Interface edits in a minibinder against a Streptomyces transcriptional regulator

The target is a helix-turn-helix transcriptional regulator from Streptomyces.

Target sequence: MPDRTSRWRRRKPDNSQTEPHSPTPDDHEFLQGLHDIRHLLSGEWTWDVLIALHAQPLLFTELRETIRSQDNTTGWPSRKHHHLQDNPLNRTLRRLQQGELITQSRSSVFPYRTTYELTRAARELLSAAAPLVVWTATHADLLDRARQRRKEDASD

Starting binder sequence: QLSERQKREIRTIAKEALIEAVIADDDDEVREILEGLAEFFAALRLGDLDVEELYRIYLKAKEKQGGKFNVDDIAEAALEAIDKILNQ

The two are predicted to dock like this:
Amino acid sequence: MPDRTSRWRRRKPDNSQTEPHSPTPDDHEFLQGLHDIRHLLSGEWTWDVLIALHAQPLLFTELRETIRSQDNTTGWPSRKHHHLQDNPLNRTLRRLQQGELITQSRSSVFPYRTTYELTRAARELLSAAAPLVVWTATHADLLDRARQRRKEDASD
Amino acid sequence: QLSERQKREIRTIAKEALIEAVIADDDDEVREILEGLAEFFAALRLGDLDVEELYRIYLKAKEKQGGKFNVDDIAEAALEAIDKILNQ
Repeated sequence: MPDRTSRWRRRKPDNSQTEPHSPTPDDHEFLQGLHDIRHLLSGEWTWDVLIALHAQPLLFTELRETIRSQDNTTGWPSRKHHHLQDNPLNRTLRRLQQGELITQSRSSVFPYRTTYELTRAARELLSAAAPLVVWTATHADLLDRARQRRKEDASD
Repeated sequence: QLSERQKREIRTIAKEALIEAVIADDDDEVREILEGLAEFFAALRLGDLDVEELYRIYLKAKEKQGGKFNVDDIAEAALEAIDKILNQ
């Protein structure tokens, strides 16, 4: 006797309208997405630049002084520099431009001031990062221990 | 005849252009910006800036940095030539 009442849920073949609303670590796209973020956001000063530009567009020198005015210690021994130098800043801006996380706009009027600004994608990325920041607050003791262990290894 | 306020304003604009040149870090763009600076001085009847001399000063200051790339220091080196013109 054919039973059709319990056969409702066959896996849909190729549904292009499916939204991956909550991908899981088992999904191929999950690992790829993590690799993409790692590469897109590489660099010692990347987050510092994105956060400084969050409030408003800035000139190079304004961005530099904004970052320099902050406490740039992280507690991690891998943070090599606490004072932002011009070459690292320029490289970070070029990398973020190539990744379309910032734009630059140069005035056509002398002295051709260049203003840097977050793209919409970068603002969305900052919003998407909030749960990770919440995670760090929830795991503050874990982070304290991890930083301390790294300091002990670095001193050897 | 420039007032001290006018000298400061011109110097500030010149420094901003030199900072843009250092950030560009591309020979053609640097030359274009320095040409814009020379045009700015000519329009104000302040004399003719020697773009090739400014470019050589920029290169010498950049080389002196030993690869450190300090934007303010490179710009200030070129500003010495501009200061001489402003204080004539």

All structures and outcomes described here are computed from models of the binding interface, not measured.

The first mutant carries F69Y, in a binder loop, and underperforms the starting design in silico. Phe69 rests against Asp86 and Asn87 in a target helix, whereas Tyr69 keeps only the Asn87 contact. The added hydroxyl finds no hydrogen-bond partner on the target and may push the ring out of place. The starting sequence remains the working design.

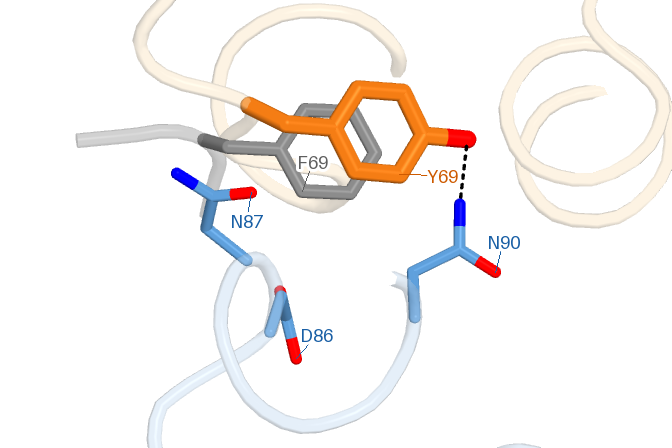
F69Y near target Asp86, Asn87 and Asn90, with the old side chain in gray, the new one in orange and target residues in blue. Dashes in these pictures mark polar contacts in a single prediction; the text follows the consensus of the predictions, so the two can differ.

With E16W, I19T and E20Y together in binder helix 1, predicted affinity decreases sharply. In the working design, Glu16 lies against target Pro111 and forms a salt bridge with Arg113, while Ile19 touches target Thr61. Glu20 fits against target Tyr112, Arg113 and Thr114 and hydrogen-bonds to Thr114, including its backbone. The mutant has no reliably modelled binding mode. Replacing both acids with bulky rings beside an arginine is a plausible cause, but this mutant cannot separate the edits, and all are dropped.

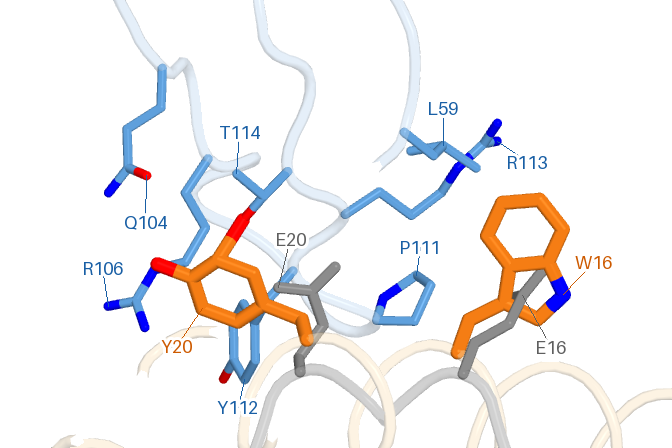
E20Y and E16W with target residues including Pro111, Tyr112, Arg113 and Thr114.

The single edit E20V is disfavored by the calculation. Valine still touches target Tyr112, but it is short, has no polar side-chain atoms, and gives up the Arg113 contact and the hydrogen bonds to Thr114. A new salt bridge from binder Asp25 to target Arg94 apparently does not make up the loss. Glu20 stays.

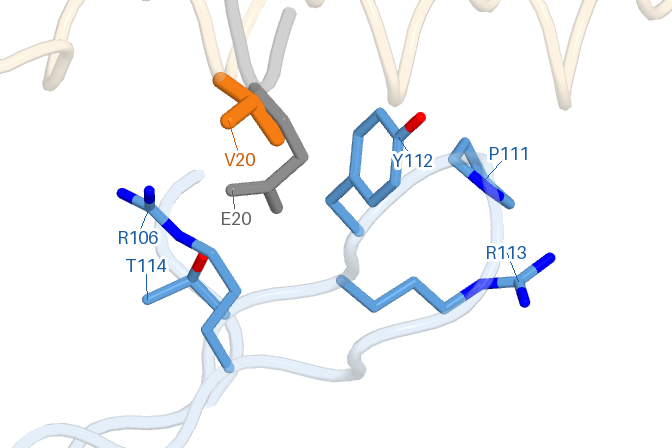
E20V beside target Arg106, Pro111, Tyr112, Arg113 and Thr114.

Combining E20W, F69Q and V71K is predicted to be very harmful. No dependable pose emerges, so only the original contacts can guide an explanation. Besides removing Glu20 and the Phe69 ring, the mutant puts a long, charged lysine in place of Val71, which sits in binder helix 4 against target Phe60 and Asp86 and hydrogen-bonds to Asp86 through its backbone. Disturbing separate parts of the interface at once may be too much, and none of the edits is kept.

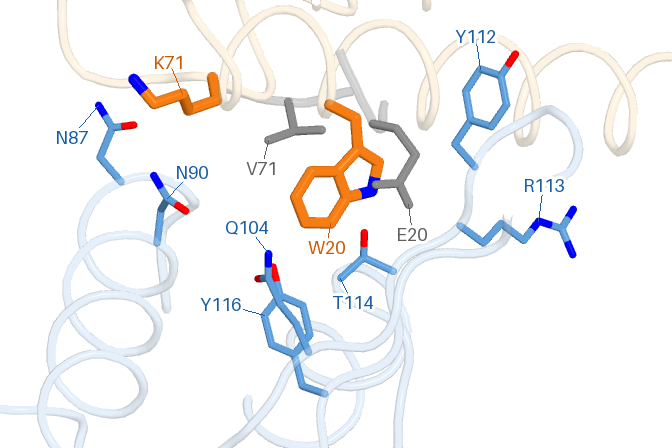
E20W and V71K with target residues including Asn87, Asn90, Tyr112, Arg113 and Thr114.

A mutant bearing I19V, I23V and D72S underperforms the working design in silico. In binder helix 1, residue 19 moves from target Thr61 to Phe60, while residue 23 keeps Phe60 and adds contact with Asn90 and a backbone hydrogen bond to Arg94. In helix 4, Ser72 merely grazes target Asp86 and cannot replace the salt bridge that Asp72 makes with Arg64. Binder Phe69 also loses Asp86, and Val71 loses Phe60. The smaller side chains seem to let the binder shift at the expense of this patch, though no single edit can be blamed. The working design is unchanged.

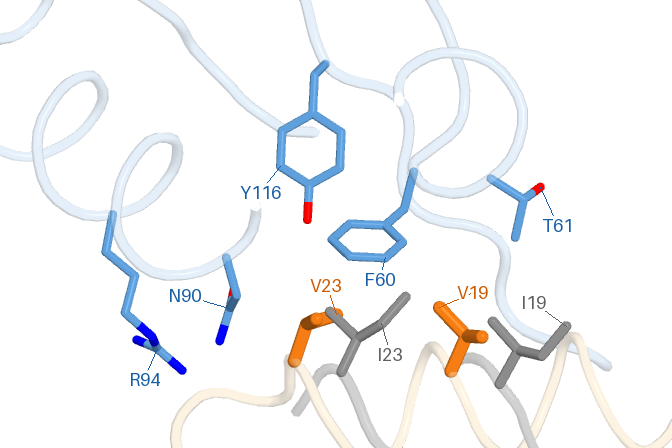
I23V and I19V near target Phe60, Thr61, Asn90, Arg94 and Tyr116.

Made alone, E20Y is strongly disfavored by the calculation. The ring lies against target Phe60, Arg113 and Thr114, but the Tyr112 contact and the Thr114 hydrogen bonds are gone. Binder Glu16 gains contact with Arg113 and Asp25 pairs with Arg94, yet Phe69 leaves Asp86, Val71 loses Phe60 and its backbone hydrogen bond, and Asp72 approaches the like-charged Asp86. Since valine also fares poorly here, the missing carboxylate is the likely common cost, with the bulk of tyrosine adding disruption farther away. Glu20 is again retained.

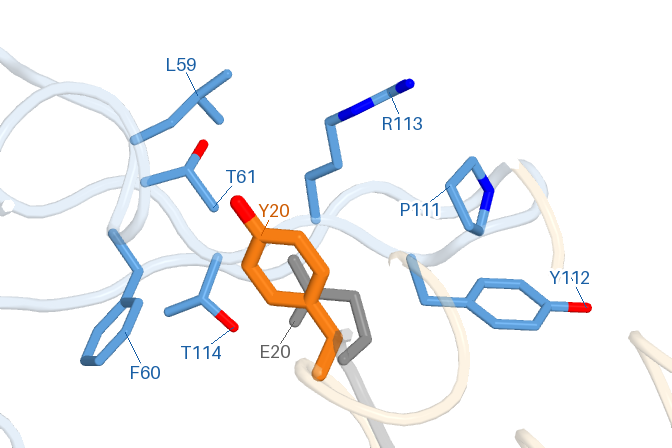
E20Y among target residues including Phe60, Tyr112, Arg113 and Thr114.

G36W, in binder helix 2, brings a large decrease in predicted affinity. Gly36 only brushes Phe110 and Tyr112 in a target loop, and with tryptophan the complex cannot be modelled with confidence. What looks like room to fill may instead be the clearance that lets these rings approach the helix. The edit is discarded.

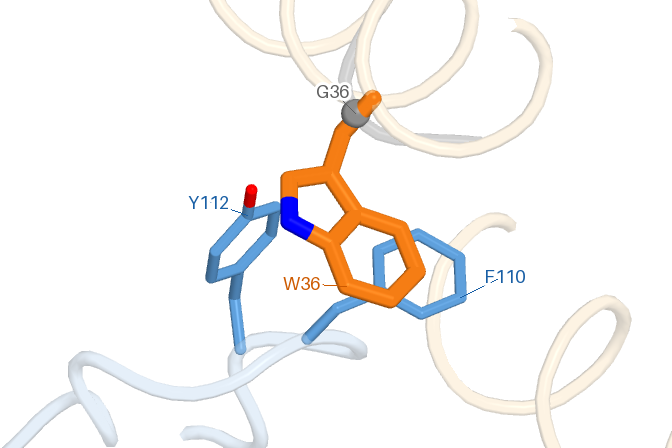
G36W near target Phe110 and Tyr112, with the mutant laid onto the working design's pose.

At the same position, G36E is predicted to be very harmful. Glu36 contacts target Phe110 and Tyr112 and even hydrogen-bonds to the latter, but binder Ile33 loses Tyr112 and Phe69 loses Asp86. Both replacements suggest that a sizeable side chain here crowds the target loop, so that new local contacts come at the cost of the wider fit. Gly36 stays.

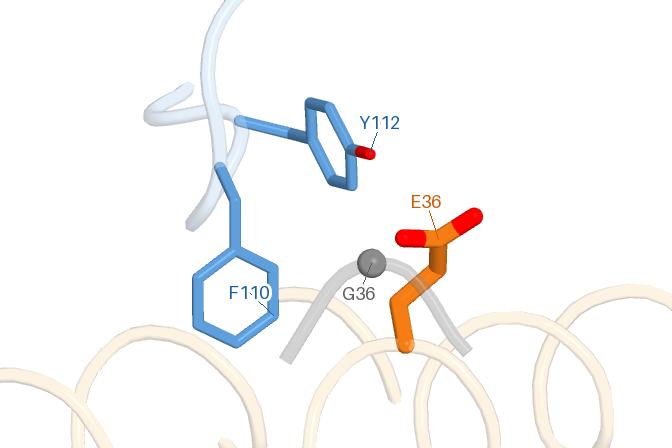
G36E against target Phe110 and Tyr112.

The loop edit A24S leaves predicted affinity essentially unchanged. Binder Ala24 has only glancing contact with target Arg94 and Arg106, and serine makes no lasting contact at all. This peripheral position appears indifferent to a small polar group, and the edit is not adopted.

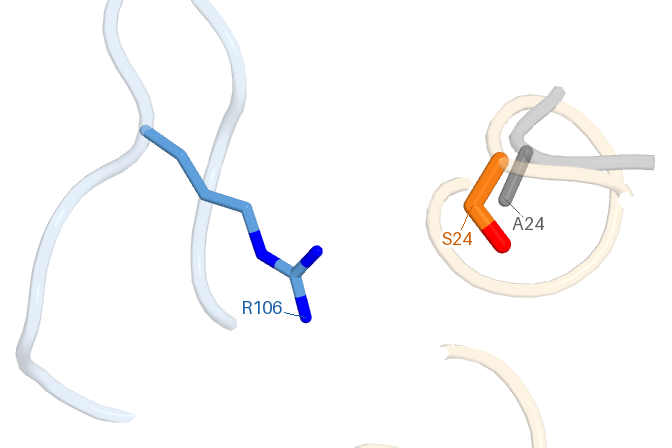
A24S near target Arg106.

The mutant with I23V, L37E and F69H underperforms in silico by a wide margin, and its placement on the target is uncertain. In the working design, Ile23 contacts target Phe60, Leu37 in helix 2 contacts Phe110, and Phe69 covers Asp86 and Asn87. A carboxylate is a poor partner for a phenyl ring, which makes L37E a reasonable suspect, but the shorter residue 23 and more polar residue 69 could also contribute. All are set aside.

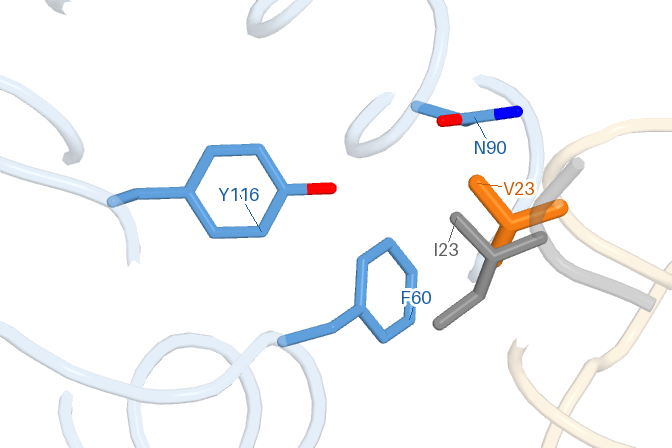
I23V near target Phe60, Asn90 and Tyr116, with the mutant laid onto the working design's pose.

E20K, G36L and K68Y together are heavily disfavored by the calculation, and no trustworthy complex results. Lysine removes the Glu20 carboxylate and brings positive charge toward target Arg113, while leucine adds bulk where Gly36 faces Phe110 and Tyr112. Either would be consistent with the earlier single mutants. Binder Lys68, in a loop, has no stable target contact to lose, and the effect of replacing it is unknown. The working design stands.

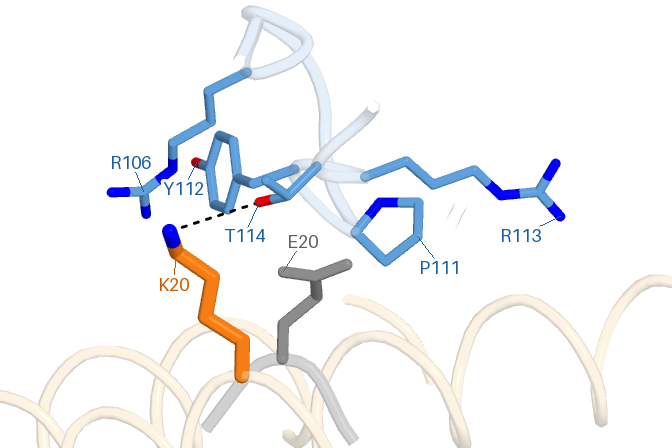
E20K beside target Arg106, Pro111, Tyr112, Arg113 and Thr114.

N70D is predicted to be harmless but brings no gain. Asn70, in a binder loop, scarcely reaches target Asp86, and aspartate places a like charge near it. Any repulsion seems small, perhaps because water screens it. The edit is not carried forward.

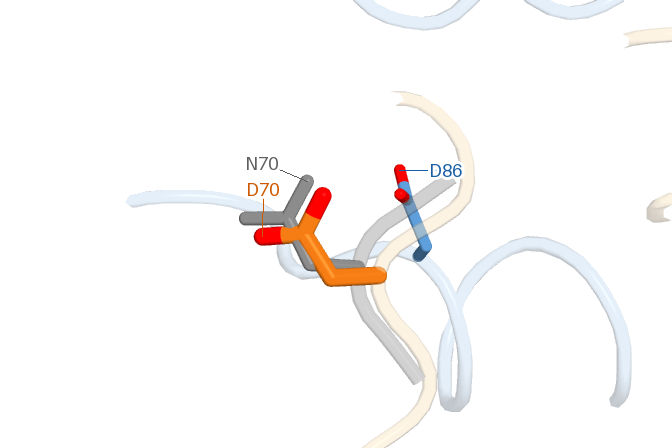
N70D next to target Asp86.

The combination of T12R, F40Y and F69L outperforms the working design in silico. Leu69 keeps the contacts with target Asp86 and Asn87, extends to Asn90 and forms a backbone hydrogen bond to Asn87. In helix 2, Tyr40 meets target Phe110 as Phe40 does. In helix 1, Thr12 has no persistent contact, and Arg12 lies near the like-charged target Arg113, which offers no obvious benefit. Binder Asp25 also gains the salt bridge to Arg94. Leucine may seat the loop more closely than an aromatic ring can, but no mutant isolates it, so the gain belongs to the set. This mutant becomes the working design.

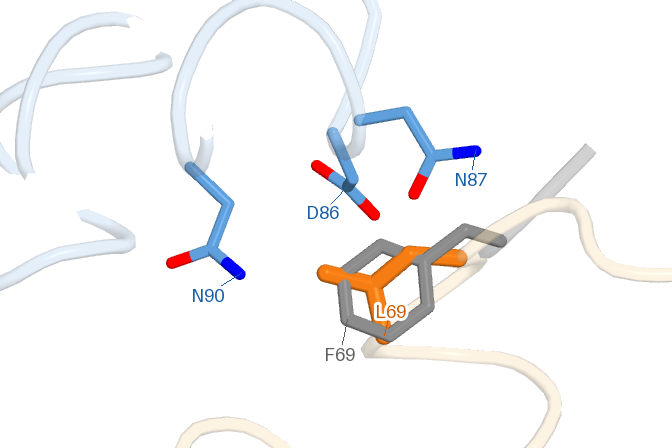
F69L against target Asp86, Asn87 and Asn90.

When A17Q, E29H and V71I are added to that design, predicted affinity decreases. In helix 1, Gln17 keeps the contacts of Ala17 with target Phe110 and Pro111 and adds a hydrogen bond to the Tyr112 backbone. In helix 2, His29 touches target Arg106 but lacks the salt bridge made by Glu29. Ile71 still meets target Phe60 and Asp86, though without the backbone hydrogen bond. Elsewhere, binder Glu32 gains Tyr112 and Glu16 loses Pro111. The lost interactions may outweigh the new ones, and the edits are dropped together.

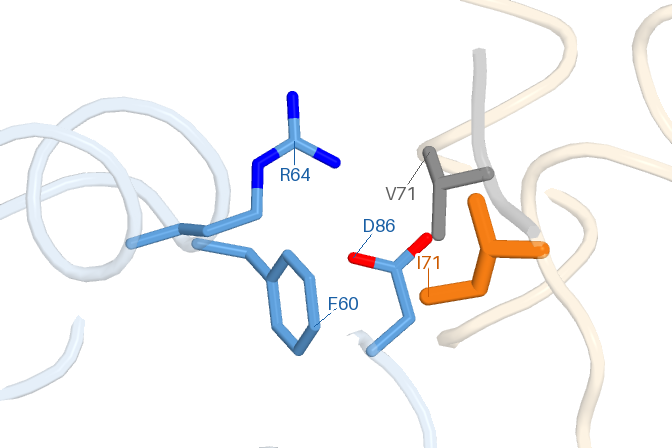
V71I near target Phe60, Arg64 and Asp86.

L37F, in binder helix 2, is predicted to be helpful. Both leucine and phenylalanine contact target Phe110, but the aromatic ring plausibly offers it a broader nonpolar surface. The gain comes even though binder Asp72 moves near the like-charged Asp86 and the Asp25 salt bridge to Arg94 disappears. That bridge also appears in disfavored mutants, so it seems to be a poor guide. The edit joins the working design.

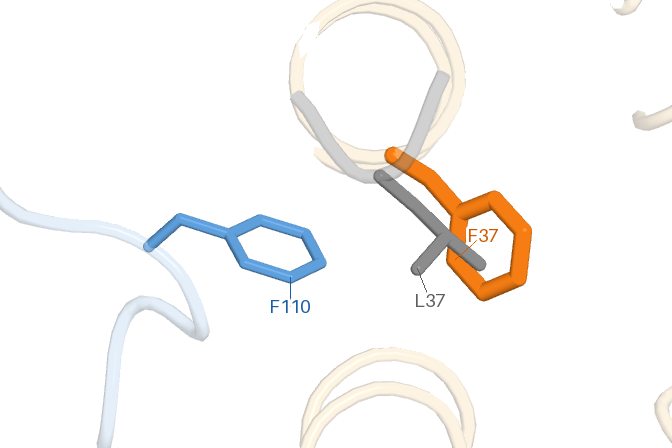
L37F against target Phe110.

The best design overall carries T12R, L37F, F40Y and F69L. It far outperforms the starting design in silico, and its interface is modelled with confidence. In this model binder Glu32 forms a salt bridge with target Arg106, and Leu69 rests on Asp86 and Asn87, without the Asn90 contact or hydrogen bond seen earlier.

Final binder sequence: QLSERQKREIRRIAKEALIEAVIADDDDEVREILEGFAEYFAALRLGDLDVEELYRIYLKAKEKQGGKLNVDDIAEAALEAIDKILNQ

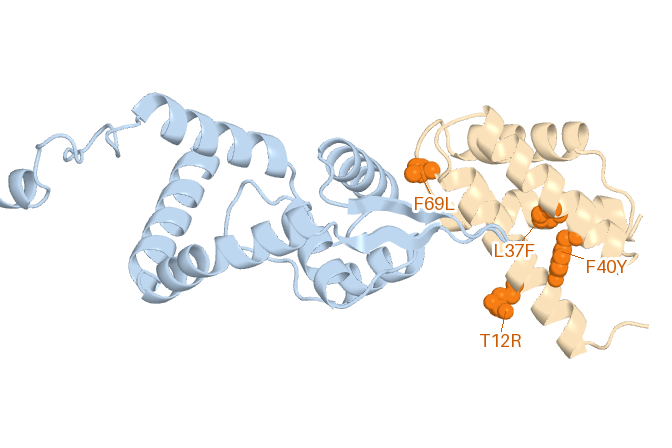
The whole final complex, with the target in pale blue, the binder in pale orange and the side chains that differ from the start as orange spheres.

The predictions favor a binder that surrounds the target's Phe110, Pro111 and Tyr112 with largely nonpolar side chains: Ile13, Ala17, Ile33, phenylalanine in preference to leucine at 37, and an aromatic ring at 40. They favor leaving binder position 36 as glycine and keeping Glu20 to hydrogen-bond with target Thr114, with Glu16 paired to Arg113 nearby. On the target's helices, the favored design holds Thr61 and Phe60 with Ile19, Ile23 and Val71, places leucine at 69 over Asp86 and Asn87, and pairs Asp72 with Arg64, although these preferences rest mostly on combined edits. Small changes at binder positions 24 and 70 matter little. The calculations argue against replacing Glu20, adding bulk at 36 or putting tyrosine at 69, and, less certainly, against charge at 37 or 71 and the removal of acids facing the target's arginines. They also disfavor edits that gain a local contact while loosening the fit elsewhere.